# Editing an antibody Fv against ferric uptake regulation protein

Target, ferric uptake regulation protein: MDQTSLRGAGMKATYPRLKILELFELYPERHLSAADVYRLLMQSRVDIGLATVYRVLGQLSHAGLLARHQFDAQTSVFELAAKGQHDHLVCTACGAVAESSDPAIAEQARRRAARHGFVLDSYSLSLYGRCAQCRNAIKGVFE

Starting Fv, with the heavy chain (HC) and light chain (LC) each numbered sequentially: VH: QVQLQQSGAELMKPGASVKISCKATGYSFTNFTSAWVKQRPGHGLEWIGEISSEVDIINYNEKFKGKATFTADTSSNTAYMQLSSLTSEDSAVYYCARATLNEFVLAYWGQGTTLTVSS VL: DIQMTQTTSSLSASLGDRVTISCRASQDIDDTLNWYQQKPDGTVKLLIYYADNLYSGVPSRFSGSGSGTDYSLTISNLEQEDIATYFCQQMFSSRSTFGGGTKLEIK

Co-folded model of the target and the binder:
């Protein structure tokens, strides 16, 4: 558990904050919803209620320790912010999320912002389509 | 605005079962969490449990395990609580409540359903 | 289970008074505490969430404070419509609990 990260963000190190950050460190490749976090805590026999999970995820996201994404209209998912800038490919059929990073896209985003007089602080890019598994399933049906 | 409408009052005999409904109108949520609360005459509020419809999470107060059963129908935006093996101790007003999506707080409450269990 | 104690079960005050209702948790609940108003007709409304956040549409004369195990609801400039029973609730653990309630009457 990393109490130093919490103190560096100006946050008191509470038990729920430490346990939830620990989950993201254990599963750095995943994007976890509040429900996912709650289920993982239950599996570890950590009695932190769903309301506390929502509250803490919001706090950690506001403090910049987690990055929040909303790939569909109703569900936020979270990941460690320290993972760095990357883009997402979201399967519209099964919901699978792949990560991608392209310096050329990042540079073009900075140039676009500069042309409008902005210094770019961040950007978010999500690409929606069909993953290889779902694309192959669709081909099989039509064939 | 979100409104919760509960089913009407029930007069039941000991040993029977009853199912109380709680329908939400206003906004339709594909993922909602409903809580259920008991209040006996002259008493305070007692949390029975909660059901989260999308993720199939159900939490019961231990006192009500075996007594209460929660279900939900997301297509009709309705939550249900069944109470089994009724006794006079089950005579109470029962409330449903729904959590907000972003804060997860019980901001929406039904009007209450009065259950009377008598011989 | 986390016990929520409201030691004052009944409280009487005059119009325009400032009243404070106390709530104590049996353990630290990390500000995961809500306040509810129940009118005499049975209507329940959320007032304050997460210790000190005023819910939308609730009059600003209501406020919440506290941390750890000790929390308070304050009503300033008491009005006739504030006749109600007030309940605290923790949602810190997966098994939520309510306090016993504080009935507020106006002299």
């Amino acid at each position: 558990m990393d109490q130093t990260s919490l103190r560096g963000a100006g946050m008191k190190a509470t038990y729920p904050r430490l346990k939830i950050l620990e989950l993201f460190e254990l599963y750095p490749e995943r994007h976890l919803s509040a429900a996912d976090v709650y289920r993982l805590l239950m599996q570890s026999r950590v009695d932190i209620g769903l309301a506390t999970v929502y509250r803490v995820l919001g706090q950690l996201s506001h403090a910049g320790l987690l990055a929040r994404h909303q790939f569909d209209a109703q569900t936020s998912v979270f990941e460690l912010a320290a993972k760095g800038q990357h883009d997402h490919l979201v399967c519209t059929a099964c919901g699978a999320v792949a990560e991608s990073s392209d310096p050329a896209i990042a540079e073009q985003a900075r140039r676009r912002a500069a042309r409008h007089g902005f210094v770019l602080d961040s950007y978010s890019l999500s690409l929606y389509g069909r993953c290889a598994q779902c694309r192959n399933a669709i081909k099989g049906v039509f064939e | 605005q979100v409104q919760l409408q509960q089913s009407g009052a029930e007069l039941m005999k000991p040993g029977a079962s009853v199912k109380i409904s709680c329908k939400a109108t206003g906004y339709s949520f594909t993922n909602f969490t409903s809580a259920w609360v008991k209040q006996r005459p002259g008493h305070g509020l007692e949390w029975i449990g909660e059901i989260s419809s999308e993720v199939d999470i159900i939490n019961y107060n231990e006192k009500f395990k075996g007594k209460a059963t929660f279900t939900a129908d997301t297509s009709s935006n309705t939550a249900y609580m069944q109470l089994s093996s009724l006794t006079s101790e089950d005579s109470a007003v029962y409330y449903c409540a729904r959590a907000t999506l972003n804060e997860f707080v019980l901001a929406y409450w039904g009007q209450g359903t009065t259950l009377t269990v008598s011989s | 289970d986390i016990q929520m104690t409201q030691t004052t079960s009944s409280l009487s005050a005059s119009l325009g008074d400032r009243v404070t209702i106390s709530c104590r948790a049996s353990q630290d609940i990390d500000d995961t505490l809500n306040w509810y108003q129940q009118k005499p007709d049975g209507t329940v409304k959320l007032l304050i969430y997460y210790a000190d956040n005023l819910y939308s549409g609730v009059p600003s004369r209501f406020s919440g404070s506290g941390s750890g195990t000790d929390y308070s609801l304050t009503i300033s400039n008491l009005e006739q419509e504030d006749i109600a029973t007030y309940f605290c609730q923790q949602m810190f653990s997966s098994r939520s609990t309510f306090g016993g309630g504080t009935k507020l009457e106006i002299k």

All structures and binding effects here are model predictions, not experimental findings.

## 1. HC F104→P / LC T32→V

HC F104, in CDR-H3, lay against target L50, A51 and Y54, while LC T32, in CDR-L1, grazed target T52 and R55. With these edits, predicted binding improved, and the variant became the current lead.

The proline kept only target Y54, while the valine settled against target A51 and T52. A stiffer loop or the swap of a hydroxyl for a methyl may have helped.

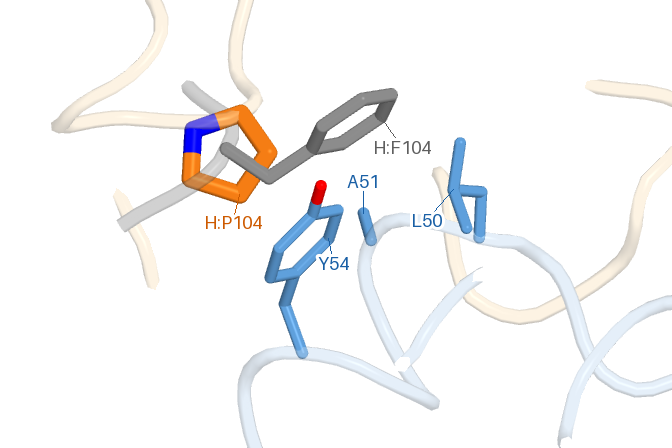
HC F104→P beside target L50, A51 and Y54, with the old side chain gray, the new one orange and the target blue. Dashes in these pictures mark polar contacts in a single prediction; the text counts only contacts that most of the models share.

## 2. HC P104→M / LC F92→N

HC P104 touched target Y54. LC F92, in CDR-L3, rested on target P16 and T52, with backbone hydrogen bonds to G49 and T52. The predicted takeaway was that binding deteriorated, so the current lead stayed.

Methionine also reached target L50 and A51. Asparagine kept the backbone bonds and added a hydrogen bond to target T52, but probably could not replace the ring's nonpolar contact.

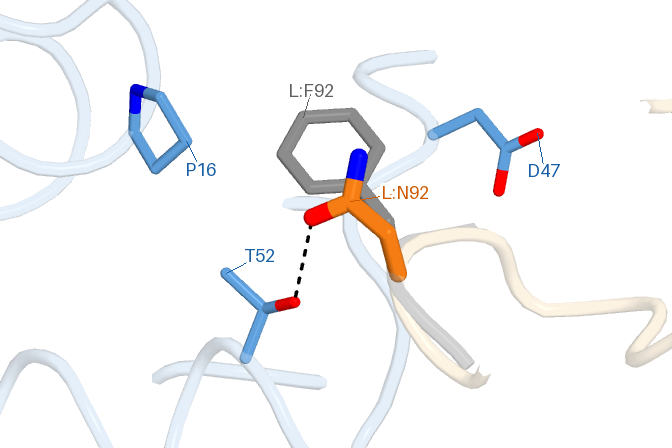
LC F92→N beside target P16, D47 and T52.

## 3. HC P104→M / LC M91→G / LC S94→T

HC P104 still touched target Y54. In CDR-L3, LC M91 skimmed target G49, A51 and T52, and LC S94 hydrogen-bonded to target D47. The modelled binder gripped the target about the same, and no edit was kept.

Methionine again reached target L50 and A51, glycine's backbone bonded to target T52, and threonine added contact with target Y38. Gains and losses may have cancelled.

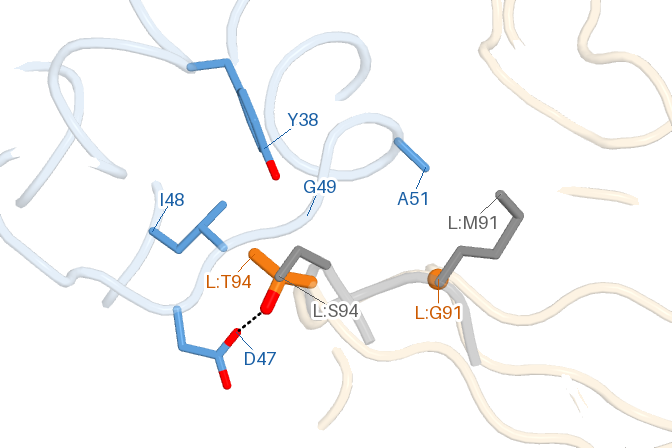
LC S94→T / LC M91→G beside target Y38, D47, I48, G49 and A51.

## 4. HC N102→E / LC D30→F / LC S94→T

HC N102, in CDR-H3, had no lasting contact. The backbone of LC D30, in CDR-L1, bonded to target R55, and LC S94 bonded to target D47. Predicted affinity went up, making this the current lead.

Glutamate only brushed target Y54. Phenylalanine covered target T14 and P16, and threonine retained the D47 bonds while reaching target Y38. Burying more nonpolar surface plausibly helped, though no edit was isolated.

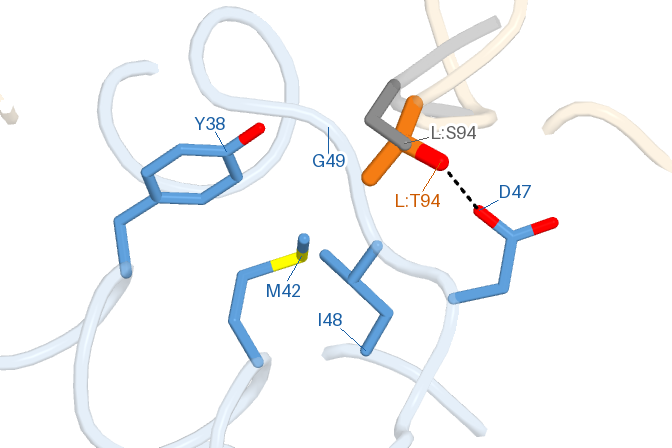
LC S94→T beside target Y38, M42, D47, I48 and G49.

## 5. HC E50→Y / HC S52→E / HC V55→I / LC Y50→N

In CDR-H2, HC E50 grazed target Y38, HC S52 grazed target L50, and HC V55 touched target A35 and Y38. LC Y50, in CDR-L2, lay against target A51 and R55 and bonded to A51's backbone. With these edits, binding was likely to be far poorer, and they were dropped.

Tyrosine bonded to target Y38, glutamate brushed target Y54, and isoleucine traded Y38 for a backbone bond to target R39. Asparagine lost target A51, and unedited HC E54 lost its bonds to target R39 and Y54. Crowding in CDR-H2 and the missing ring could both have contributed.

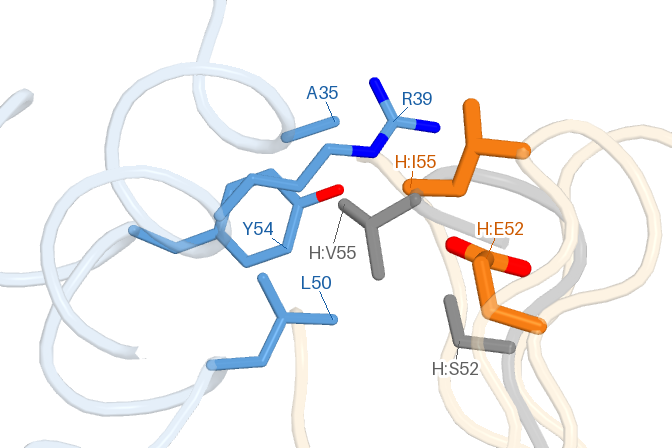
HC V55→I / HC S52→E beside target A35, R39, L50 and Y54, with the old binder laid onto the new pose.

## 6. HC F29→Y / HC L101→P / HC E103→Q / LC Y50→F

HC F29 in CDR-H1 and HC L101 in CDR-H3 made no stable contact, and HC E103 skimmed target Y54. LC Y50 still met target A51 and R55. The takeaway from the prediction was improved binding, and this became the current lead.

Proline now lay against target Y54, while tyrosine and glutamine made no lasting contact. Phenylalanine held target A51 and R55 without the hydrogen bond, suggesting that the hydroxyl was dispensable. The proline may also have steadied CDR-H3.

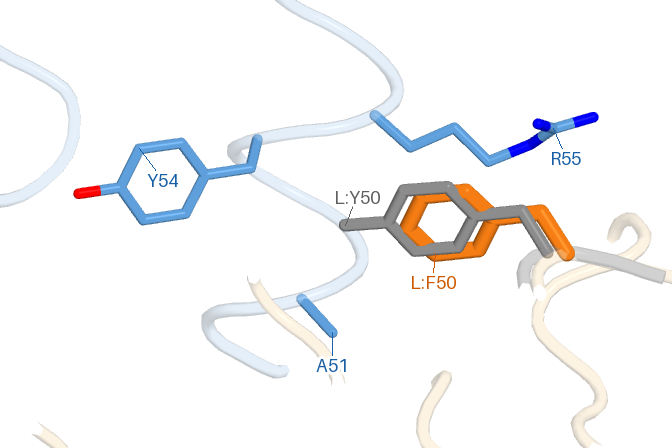
LC Y50→F beside target A51, Y54 and R55.

## 7. LC S93→G / LC R95→P

In CDR-L3, LC S93 hydrogen-bonded to target D47, which LC R95 lightly touched. This binder was predicted to grip the target far worse, so the current lead stood.

Glycine only grazed target D47 and G49, proline made no stable contact, and several CDR-H2 contacts disappeared. Both residues alter backbone flexibility and may have distorted the loop, which also lost a positive charge near the acidic D47.

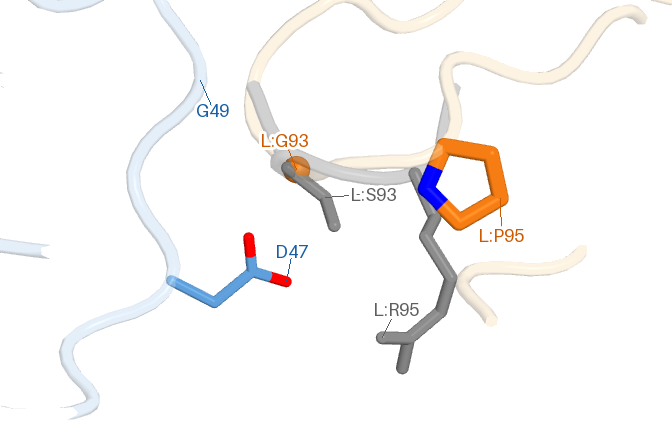
LC S93→G / LC R95→P beside target D47 and G49.

## 8. LC M91→L / LC F92→T / LC S93→D

LC M91 touched target A51, LC F92 nestled among target Y15, P16, I48 and T52, and LC S93 bonded to target D47. Predicted affinity went down sharply, and the edits were discarded.

Leucine preserved methionine's contacts, but threonine kept only the backbone bonds, and aspartate put a negative charge beside target D47. LC D31 also lost its salt bridge to target R55. Lost ring contact and charge repulsion were plausible causes.

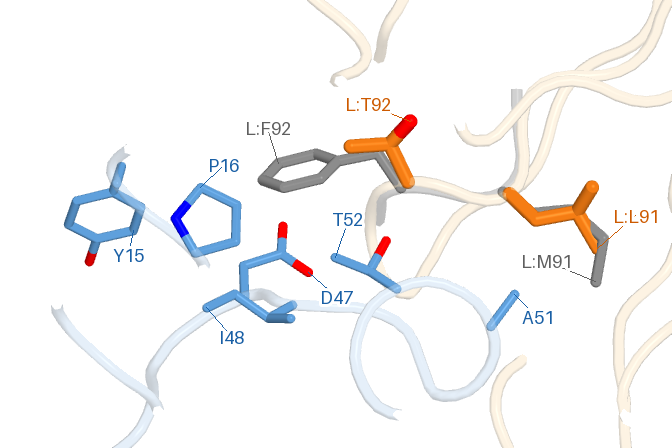
LC F92→T / LC M91→L beside target Y15, P16, D47, I48, A51 and T52.

## 9. HC E50→D / LC F30→K

HC E50 brushed target Y38, while LC F30 covered target T14, Y15 and P16. With these edits, binding was expected to be much poorer, leaving the current lead unchanged.

The shorter aspartate lost contact, and lysine touched only target T14. A flexible, charged chain was probably a poor substitute for a ring against tyrosine and proline.

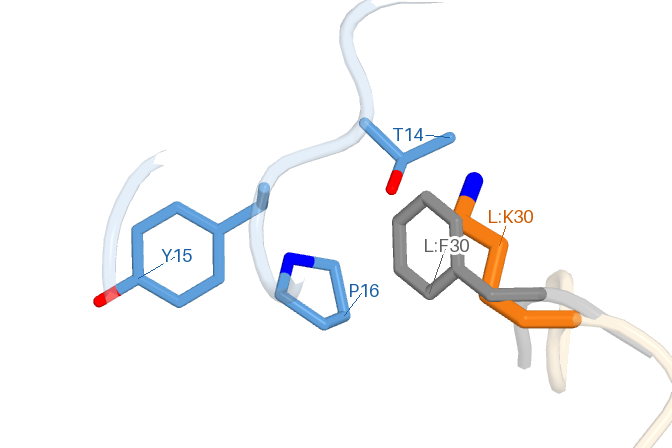
LC F30→K beside target T14, Y15 and P16.

## 10. HC P101→L / LC F30→L

HC P101 rested on target Y54, and LC F30 spanned target T14 to P16. The computed takeaway was a steep deterioration in binding, and neither edit was kept.

HC L101 only grazed target Y54. LC L30 held target T14 and P16 and gained a backbone bond to R55, but missed Y15. Hydrophobicity alone was apparently not enough.

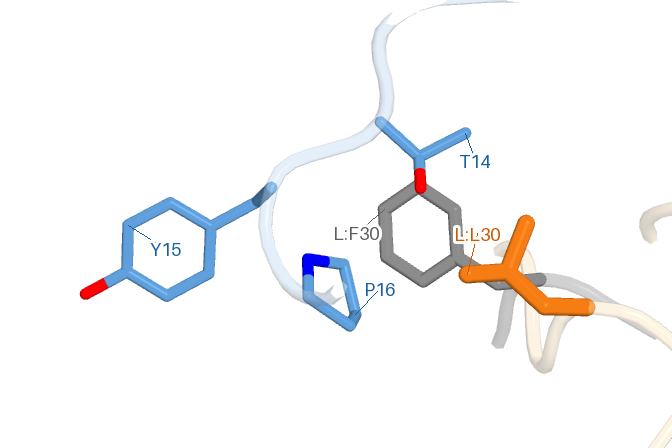
LC F30→L beside target T14, Y15 and P16.

## 11. HC N59→Q / LC F30→L

HC N59, in CDR-H2, hydrogen-bonded to target Y38, and LC F30 lay across target T14 to P16. The modelled binder gripped the target worse, so the current lead remained.

Glutamine lost the bond and merely skimmed target Y38 and M42, perhaps because its extra length misplaced the amide. Leucine again fell short of target Y15.

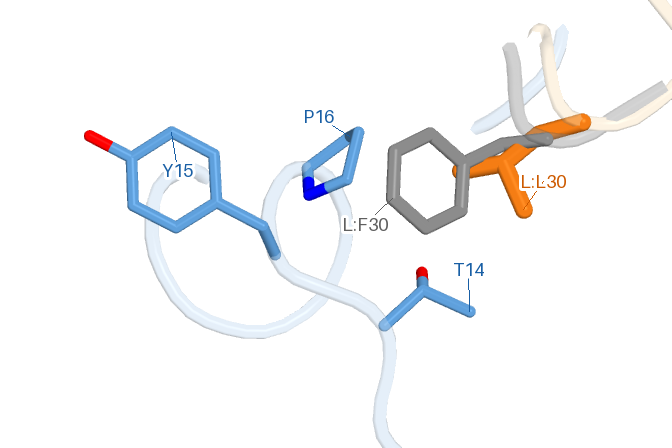
LC F30→L beside target T14, Y15 and P16.

## 12. HC T30→N / LC F50→K / LC M91→Q

HC T30, in CDR-H1, grazed target Q74. LC F50 touched target A51 and R55, and LC M91 touched A51. Predicted affinity went down, and the variant was set aside.

Asparagine lost contact, while glutamine preserved methionine's contacts. Lysine gave up target A51 and stayed against R55, where like charges may have repelled.

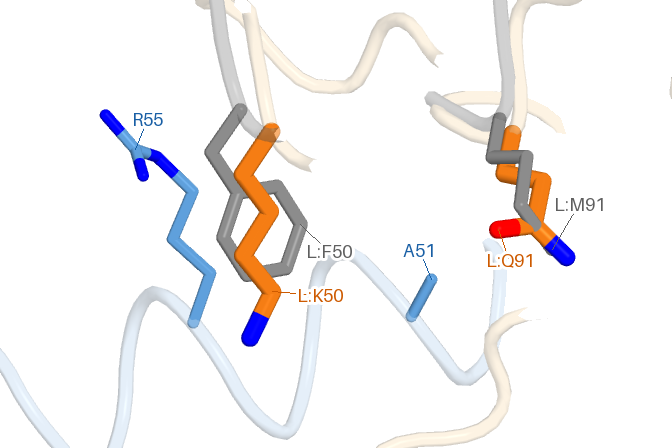
LC M91→Q / LC F50→K beside target A51 and R55.

## 13. HC E50→H / HC I57→Y / LC D31→P

HC E50 skimmed target Y38, and HC I57, in CDR-H2, lay against target Y38 and M42. LC D31, in CDR-L1, formed a salt bridge with target R55. With these edits, binding was likely to be far poorer, and none was adopted.

Histidine still skimmed target Y38, but tyrosine kept only M42, and HC N59 lost its Y38 bond. Proline could not form the salt bridge. Either disruption could have been costly.

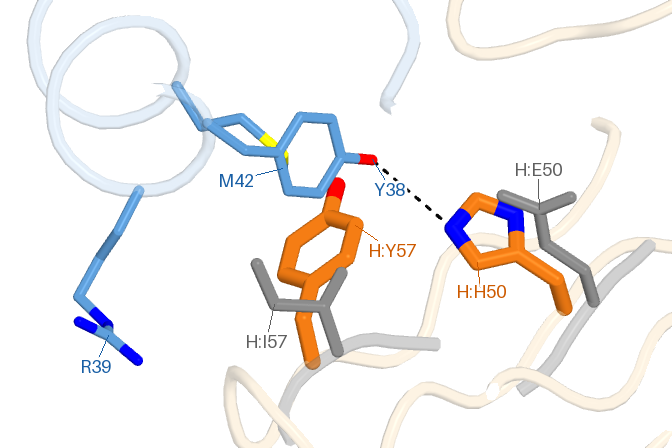
HC I57→Y / HC E50→H beside target Y38, R39 and M42.

## 14. HC I57→K / HC N59→Y / HC P101→E / LC F30→L

HC I57 touched target Y38 and M42, HC N59 bonded to Y38, HC P101 met target Y54, and LC F30 covered target T14 to P16. The predicted takeaway was much weaker binding, so the current lead held.

Tyrosine both bonded to and leaned on target Y38, but lysine and glutamate made no stable contact, and leucine missed target Y15. Putting charges in place of nonpolar contacts probably hurt.

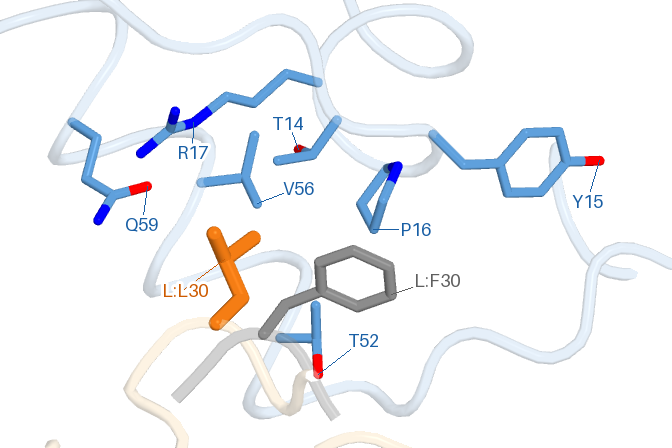
LC F30→L beside target T14, Y15, P16 and neighbouring residues.

## 15. HC E50→D / LC F50→H

HC E50 lightly touched target Y38, and LC F50 rested against target A51 and R55. This binder was expected to grip the target worse, and both edits were dropped.

Aspartate again lost contact, and histidine kept only target R55. Its smaller, more polar ring may have suited the methyl of target A51 less well.

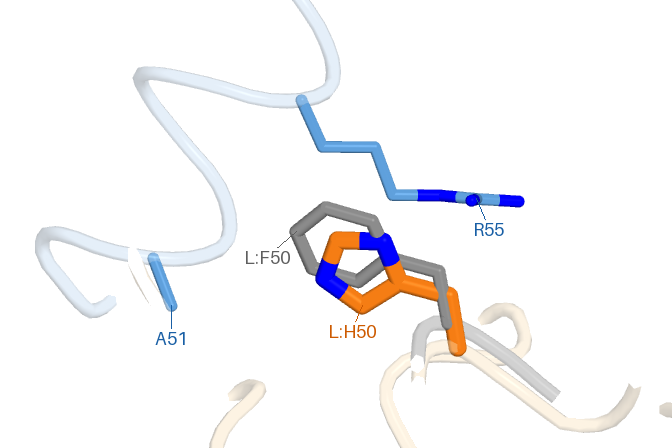
LC F50→H beside target A51 and R55.

## 16. LC S93→T / LC T94→V

Both old side chains hydrogen-bonded to target D47, and LC T94 also touched target Y38. Predicted affinity stayed about the same, and the current lead was retained.

Threonine touched target D47 without bonding, while valine kept Y38 and the backbone bond to D47. The side-chain bonds appeared dispensable, though new HC V55 contacts with target R39 and L50 may have compensated.

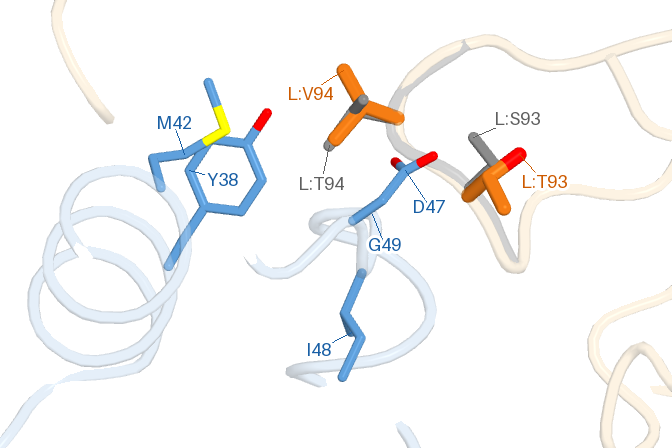
LC T94→V / LC S93→T beside target Y38, M42, D47, I48 and G49.

## The best design

Variant 6, which included the edits of variants 1 and 4, was best overall. It was predicted to bind far better than the start, with a confidently modelled interface.

Its sequence: VH: QVQLQQSGAELMKPGASVKISCKATGYSYTNFTSAWVKQRPGHGLEWIGEISSEVDIINYNEKFKGKATFTADTSSNTAYMQLSSLTSEDSAVYYCARATPEQPVLAYWGQGTTLTVSS VL: DIQMTQTTSSLSASLGDRVTISCRASQDIFDVLNWYQQKPDGTVKLLIYFADNLYSGVPSRFSGSGSGTDYSLTISNLEQEDIATYFCQQMFSTRSTFGGGTKLEIK

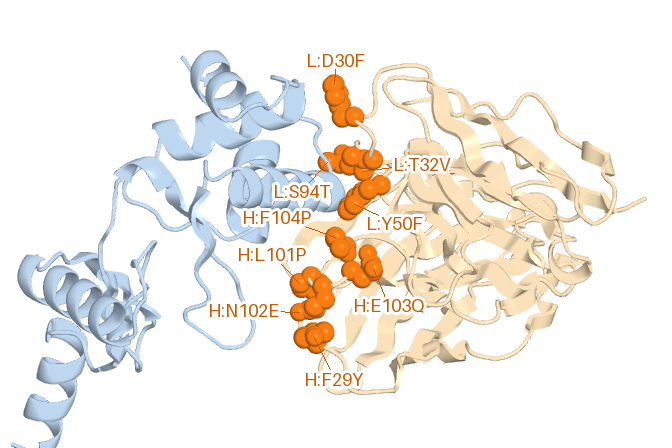
The final complex, with the target pale blue, the binder pale orange and changed side chains as orange spheres.

## What this target wants

The predictions favored aromatic rings at LC 30 and LC 92, covering target Y15 and P16, and at LC 50, against target A51 and R55. They favored compact nonpolar residues elsewhere: valine at LC 32 by target T52, prolines at HC 101 and HC 104 on target Y54, and HC V55 and I57 around target Y38.

The best design's polar anchors were LC D31 with target R55, HC N59 with target Y38, HC E54 with target R39 and Y54, and the CDR-L3 backbone with target D47, G49 and T52. Small, uncharged side chains suited LC 93 and LC 94.

Because edits came in groups, each preference remains an inference. The predictions argued against replacing the aromatic rings with smaller or polar residues, placing like charges beside target D47 or R55, crowding CDR-H2, and pairing glycine at LC 93 with proline at LC 95.